# Fitting a nanobody to an acidic, helical surface

How does a binder grip a surface where negative charges sit beside nonpolar side chains? A carboxylate is costly to pull out of water without a polar partner, while alanine and methionine favor a close, greasy cover. Our target, a VOC family protein from Pseudomonadota, poses this problem across its helices and neighboring loops.

Target sequence: MILYTTLGSSDLARSKTFYDAVLTPLGATIVHDDDHAIGYRAGAGPSAGLMLMTPHNGAPASHGNGVMVALAADSPDQVDDIYDAAMATELATCEGEPGERDCVPGLYAAYFRDPDGNKLGALYFGPGPA

Starting nanobody: EVQVVESGGGLVQPGGSLRLSCAASGFSFASRRIAVGWYRQAPGNQHERVAIIVGDIVILYPDSVKGRFTISRDNAKNTGYLQMNSLKSEDTAVYYCAAISYRRDIPSYWGQGTQVTVSS

Predicted complex (target, then binder):
């Protein structure tokens, strides 16, 4: 369905510092890296799953109100690690500490923004009640 | 009593190596909600972040330490480590260990510091 998602960056080196820390627990590697974009992919596929790009029109990057990219975590521990790595960069803003979310049975999640204000979540969907 | 205590500082010649230790008591580094961090402060300067380990994720902050410093921890010994190789005079500072939490209800703890001096 979705081949990849692009997030705007005003400083690719700063974005790389942040996303190297956040995406490493997910097993992501850099598959594209040039003056205009850094692409990350976990697993097999024909393209990057997440791209950090300077805007095509040359204007400063912005983030969209109501947009969030949800990163799939394999465990609550991985959610914790992603969130703590994001905060450790000192480039992130907290939007919700790791914890269970009562709106969905078995959801354990954390929310934060990258250095350009793009919102992300780290989400683990565990087994629900029987 | 909850604390972290640094050791392993000292005087070393340029090109030498030191291994700093950060012993925790009253809590456990095995908790995944506690990161181990190393900071340093040279005289007249601000505190500088050096390295942090979060779970298995290592972040080295100054470009000048990459390839020379390694951060690790041994949860069985409740101890963090900073291995410093190829030391330069600019690495001279007081080095502080920190047990860091990014959760508002879990406190962070800093040590008193250990002096590292790199001089011929």
């Amino acid at each position: 369905m979705i081949l990849y998602t692009t997030l705007g960056s005003s400083d690719l080196a700063r974005s790389k510092t942040f996303y190297d820390a956040v995406l490493t627990p997910l097993g992501a590697t850099i598959v594209h890296d040039d003056d205009h974009a850094i692409g990350y992919r976990a697993g097999a596929g024909p393209s990057a799953g997440l791209m950090l790009m300077t805007p095509h029109n040359g204007a400063p990057a912005s983030h969209g109100n109501g947009v969030m990219v949800a990163l799939a975590a394999d465990s609550p521990d991985q959610v914790d690690d992603i969130y703590d790595a994001a905060m450790a960069t000192e480039l992130a803003t907290c939007e919700g500490e790791p914890g269970e979310r009562d709106c969905v049975p078995g959801l354990y999640a954390a929310y934060f923004r990258d250095p350009d204000g793009n919102k992300l979540g780290a989400l683990y969907f565990g087994p629900g009640p029987a | 009593e909850v604390q972290v205590v640094e050791s392993g500082g000292g005087l070393v010649q340029p090109g030498g190596s030191l291994r700093l230790s950060c012993a925790a008591s009253g809590f456990s580094f095995a908790s995944r909600r506690i990161a181990v961090g190393w900071y340093r402060q040279a005289p007249g300067n601000q505190h500088e972040r050096v390295a942090i380990i979060v779970g298995d994720i290592v972040i080295l902050y100054p470009d000048s330490v990459k390839g020379r410093f390694t951060i690790s921890r041994d949860n069985a010994k409740n101890t963090g480590y900073l291995q410093m190789n190829s030391l330069k005079s600019e690495d001279t500072a007081v080095y502080y260990c920190a047990a860091i939490s990014y959760r508002r209800d879990i406190p962070s703890y800093w040590g008193q510091g250990t002096q590292v001096t790199v001089s011929s």

All structures here are computed, and the binding effects estimated from them have not been tested by experiment. Numbering runs sequentially along each chain and follows no antibody scheme. Each round makes a change to the parent, the best design so far.

## Round 1: I59L

Q: The binder's Ile59, in CDR2, rests against the target's Ala88. What happens with its isomer, leucine?

A: Predicted affinity is about the same, and the parent stays. Leu59 touches target Ala88 and Thr89, while binder Arg33 loses its links to target Asp80 and Tyr108. Gains and losses may offset each other.

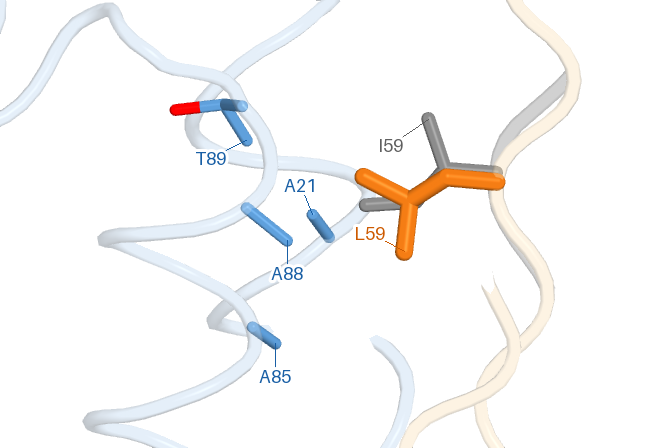
I59L near target Ala88 and Thr89, with the old side chain gray, the new one orange and target residues blue. Here and below, any dashes link polar atoms that lie close in one sampled model; only those that persist from model to model count as bonds in the text.

## Round 2: Y102S

Q: Tyr102 in CDR3 lies against the target's Asp84, Met87 and Ala88. How does serine, a hydroxyl without the ring, compare?

A: It ranks far lower and is dropped. The variant cannot be placed reliably on the target, so its contacts are unknown. Serine is probably too small to cover this stretch of helix.

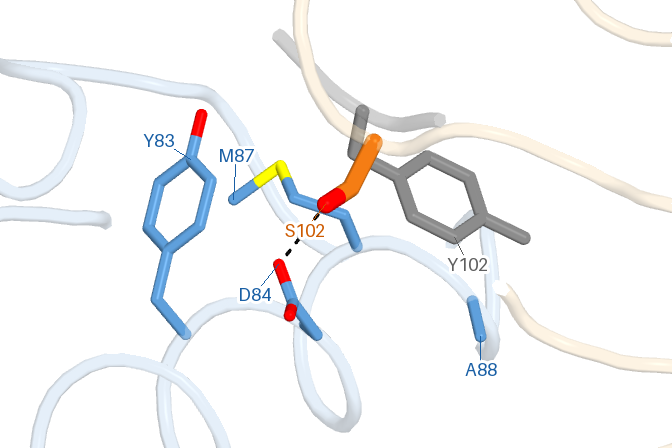
Y102S beside target Tyr83, Asp84, Met87 and Ala88.

## Round 3: R33L

Q: Arg33 in CDR1 forms a salt bridge with target Asp80 and a hydrogen bond to target Tyr108. What does leucine do here?

A: Computed binding goes down sharply, so the parent stays. No dependable model of the complex emerges. The likely cause is that leucine can neither balance the aspartate's charge nor donate a side-chain hydrogen bond.

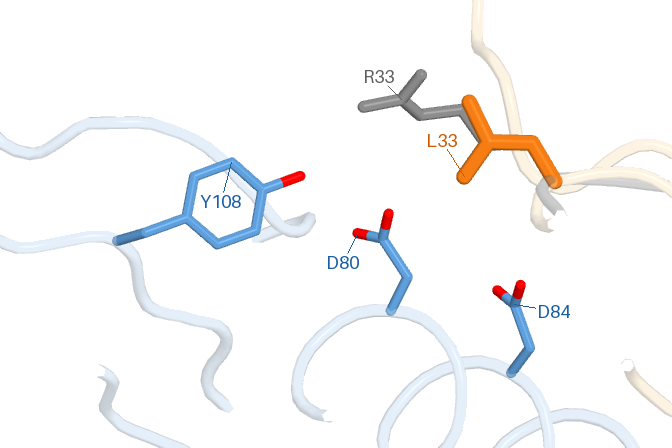
R33L laid onto the parent's pose, with target Asp80, Asp84 and Tyr108.

## Round 4: I57V

Q: Ile57 in CDR2 touches target Pro25, Asp81 and Ala85. What follows from trimming it to valine?

A: The rank hardly moves, and isoleucine stays. Val57 meets target Thr24 instead, while binder Val54 and Ile59 take up the contact with Ala85. These neighbors may make up for the missing carbon.

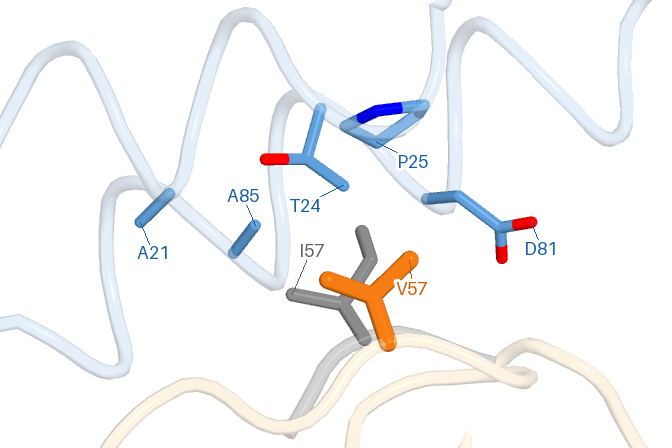
I57V among target Thr24, Pro25, Asp81 and Ala85.

## Round 5: S31N

Q: Ser31 in CDR1 has no lasting contact with the target. How does asparagine fare there?

A: Predicted affinity is higher, and S31N joins the parent. Asn31 makes no lasting contact either, although binder Arg104 now leans against target Glu97. The contacts do not clearly explain the gain; an effect on loop shape is one possibility.

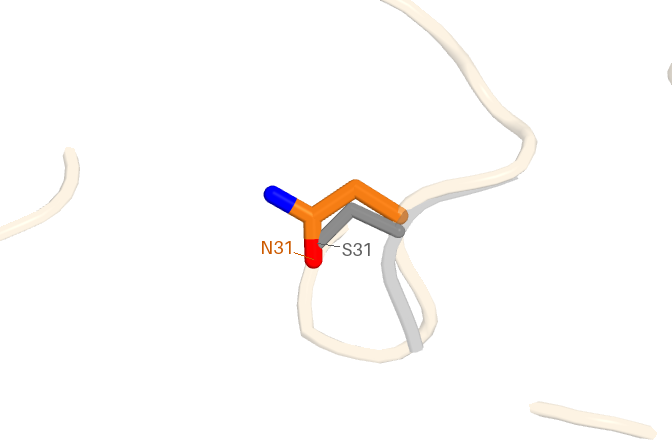
S31N, with no target residue near enough to be drawn.

## Round 6: Y102H

Q: Back in CDR3, Tyr102 covers target Asp84, Met87 and Ala88. What if its ring is exchanged for histidine's?

A: The variant ranks lower and is set aside. His102 still meets Met87 and Ala88 but no longer Asp84, and binder Arg104 stops leaning on target Glu97. A smaller, more polar ring probably covers this patch less well.

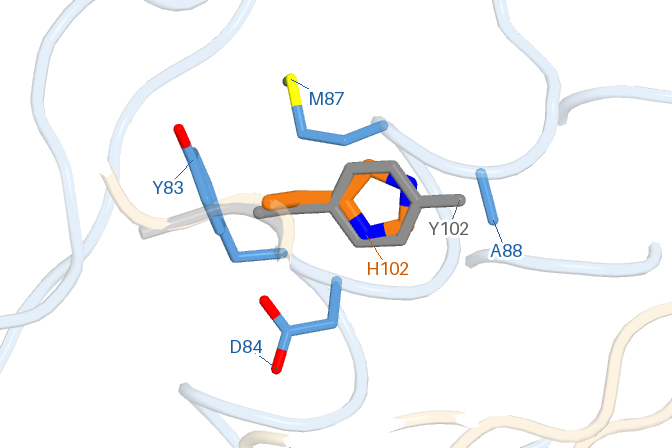
Y102H with target Tyr83, Asp84, Met87 and Ala88.

## Round 7: R32P

Q: Arg32 in CDR1 lies along target Asp77 and forms salt bridges with it and Asp81. What is the effect of proline?

A: Computed binding goes down, so arginine stays. Pro32 still touches Asp77, but the salt bridges are gone, and binder Asp105 comes near the like charge of target Glu97. Losing the positive charge is the simplest explanation, though proline also constrains the backbone.

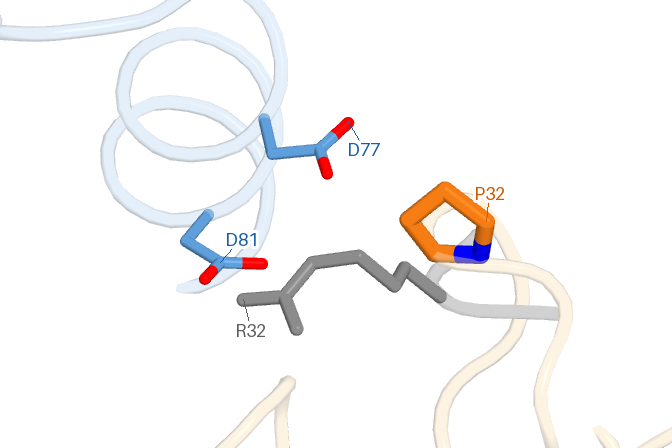
R32P next to target Asp77 and Asp81.

## Round 8: I52Y

Q: Ile52 in CDR2 sits against target Ala88. How does the larger, aromatic tyrosine compare?

A: Predicted affinity is lower, and the change is dropped. Tyr52 reaches only the same alanine, while binder Asp56 ends up near target Asp81. The added bulk may shift the loop and bring these negative charges together.

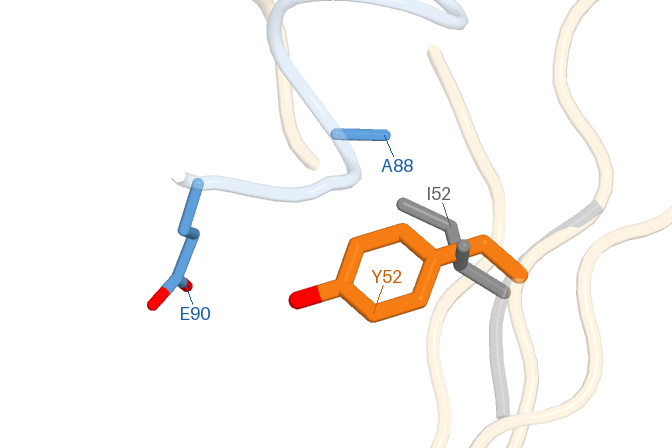
I52Y near target Ala88 and Glu90.

## Round 9: R103N

Q: Arg103 in CDR3 forms salt bridges with target Asp80 and Asp84 and rests on Glu97 and Pro98. What happens with neutral asparagine?

A: It ranks about level with the parent, which is retained. Asn103 only grazes Glu97, but binder Arg33 now presses against Asp80 and pairs with Asp84. One arginine seems able to cover for another, so a residue with many contacts can still be replaceable.

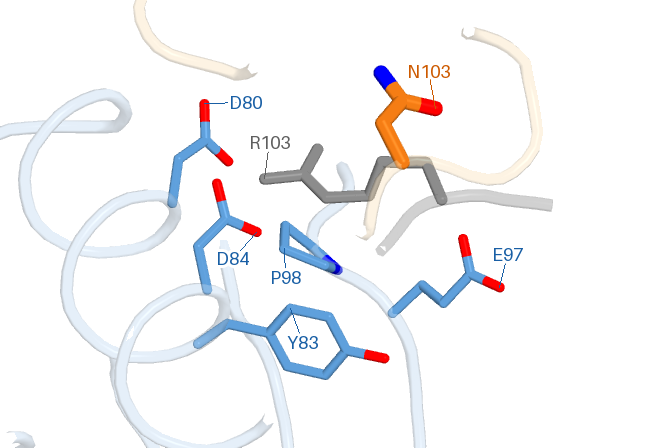
R103N with target Asp80, Asp84, Glu97 and Pro98.

## Round 10: R104K

Q: Arg104 in CDR3 leans on target Glu97 and makes a backbone hydrogen bond to it. What about lysine, also positive?

A: Computed binding is essentially unchanged, and arginine stays. Lys104 keeps the backbone bond without the close packing. That bond needs no particular side chain, which may explain the tolerance, as may the preserved charge.

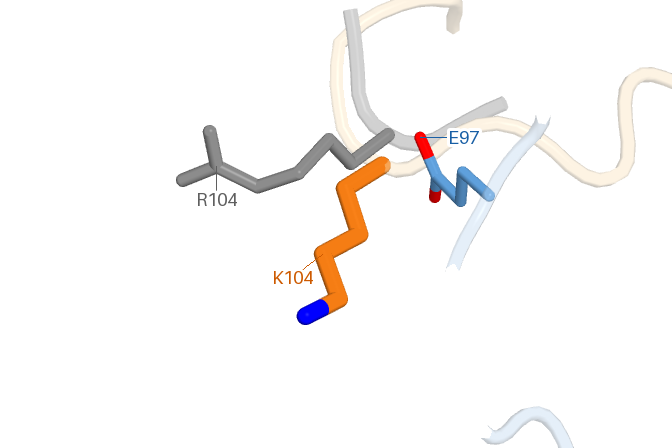
R104K beside target Glu97.

## Round 11: R103W

Q: Binder Arg103 still pairs with target Asp80 and Asp84 and touches Glu97 and Pro98. How does tryptophan do in its place?

A: This variant ranks lower and is not kept. Trp103 lies against Asp80, Asp84 and Pro98 and hydrogen-bonds to Asp84. Since asparagine is tolerated, lost charge alone is an unlikely cause. The large ring may bury the carboxylates without neutralizing them, and this time binder Arg33 gains no salt bridge.

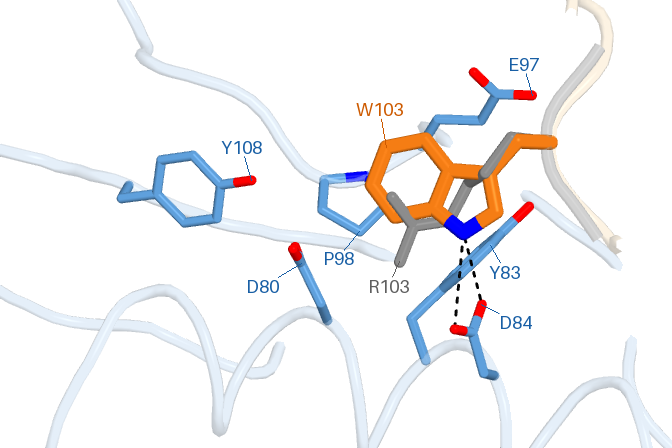
R103W among target Asp80, Asp84, Glu97 and Pro98.

## Round 12: I57A

Q: Ile57 in CDR2 meets target Pro25, Asp81 and Ala85. What if only alanine's methyl group remains?

A: Predicted affinity holds roughly steady, and the parent stays. Ala57 has no persistent contact, while binder Ile59 picks up target Ala21 and Ala85. As with valine, the loop appears to redistribute its packing.

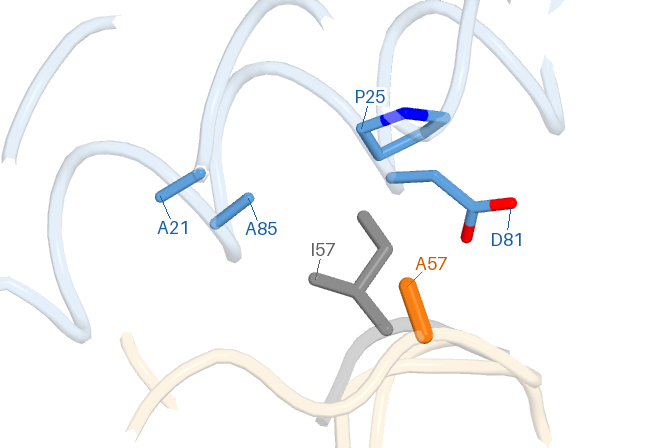
I57A with target Ala21, Pro25, Asp81 and Ala85.

## Round 13: G55N

Q: Gly55 in CDR2 just brushes target Asp81. What comes of giving it an asparagine side chain?

A: Computed binding goes up, and G55N is carried forward with S31N. Asn55 hydrogen-bonds to Asp81, and binder Val58 settles against target Ala21, Thr24 and Pro25. These gains probably outweigh the lost contacts of binder Ile57 with target Ala85 and binder Tyr61 with the backbone of target Ala88.

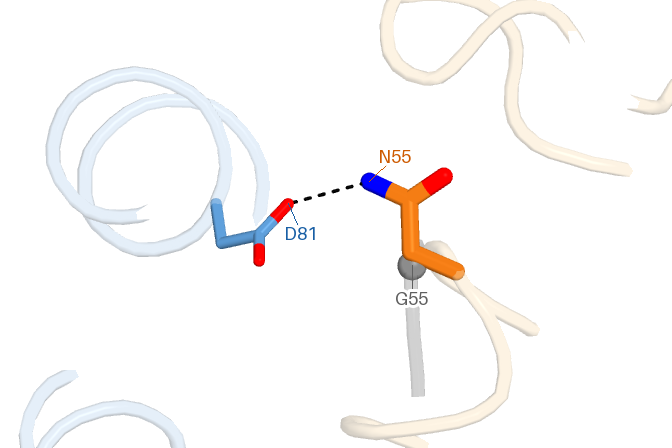
G55N next to target Asp81.

## Round 14: A35H

Q: Ala35 in CDR1 makes no consistent contact with the target. What does histidine do at this position?

A: The design ranks higher and becomes the parent. His35 rests against target Asp84 and hydrogen-bonds to it. The longer side chain apparently spans a gap that alanine cannot, bringing a donor to the carboxylate.

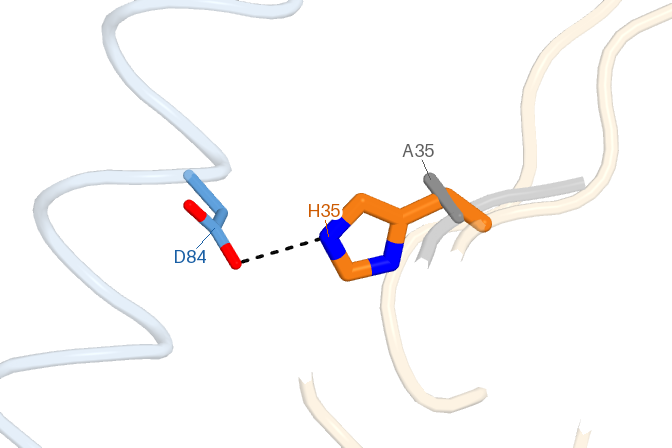
A35H beside target Asp84.

## Round 15: Y102F

Q: Binder Tyr102 lies over target Asp84, Met87 and Ala88. How does phenylalanine, the ring without the hydroxyl, compare?

A: There is little difference in predicted affinity, so tyrosine stays. Phe102 touches the same target residues. Taken with serine and histidine, this suggests that the large, mostly nonpolar ring matters and the hydroxyl adds little.

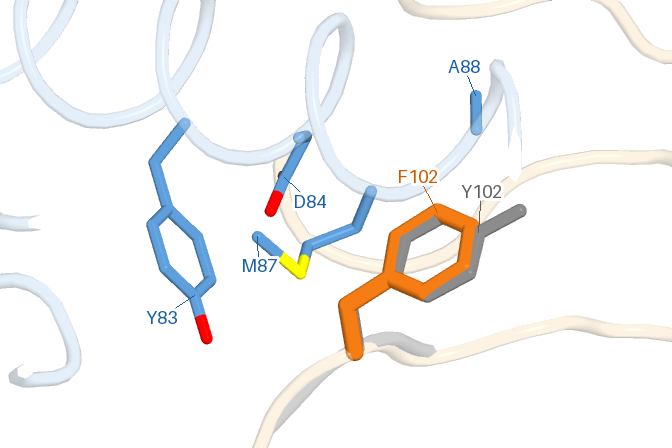
Y102F against target Tyr83, Asp84, Met87 and Ala88.

## Round 16: R32F

Q: Arg32 in CDR1 pairs with target Asp77 and Asp81. What happens when phenylalanine takes its place?

A: Computed binding goes down, and the parent stays. Phe32 touches target Asp77 and Asp80 but cannot form salt bridges, and binder Asn55 loses its hydrogen bond to Asp81. As with proline, contact alone seems a poor substitute for opposite charge.

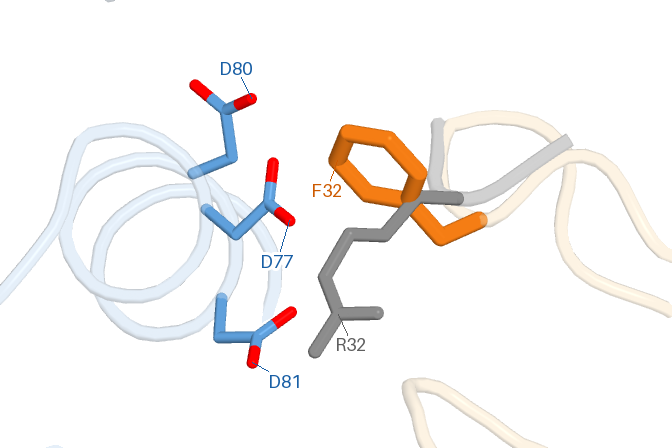
R32F near target Asp77, Asp80 and Asp81.

## What this target wants from a binder

The best design is S31N+G55N+A35H, whose predicted affinity is far higher than that of the start.

Final sequence: EVQVVESGGGLVQPGGSLRLSCAASGFSFANRRIHVGWYRQAPGNQHERVAIIVNDIVILYPDSVKGRFTISRDNAKNTGYLQMNSLKSEDTAVYYCAAISYRRDIPSYWGQGTQVTVSS

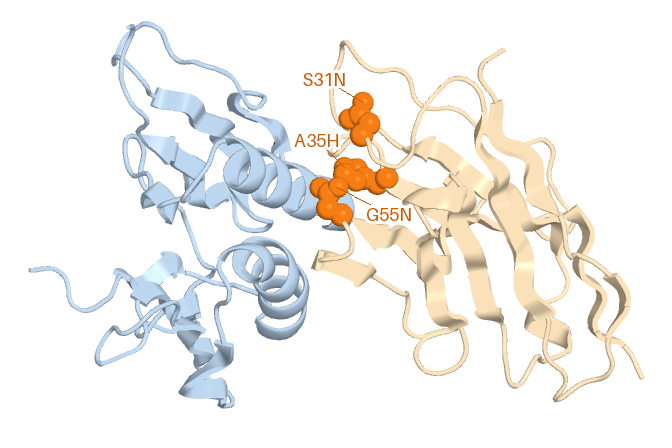
The whole final complex, with the target pale blue, the binder pale orange and the side chains of S31N+G55N+A35H as orange spheres.

The predictions favor positive charge and hydrogen-bond donors facing the target's acidic helix. Binder Arg32 pairs with target Asp77 and Asp81, and binder Arg33 with target Asp80. The binder's Asn55 and His35 add hydrogen bonds to target Asp81 and Asp84, respectively. Asparagine is also favored at binder position 31, for reasons the contacts leave open.

Over target Asp84, Met87 and Ala88, the predictions favor a large aromatic ring at binder position 102, either tyrosine or phenylalanine. Aliphatic CDR2 residues cover the nearby alanines, with some latitude at binder positions 57 and 59. In CDR3, position 103 tolerates asparagine and position 104 tolerates lysine.

They argue against nonpolar replacements for binder Arg32 or Arg33, a smaller polar residue at 102, and bulky aromatics at 52 or 103.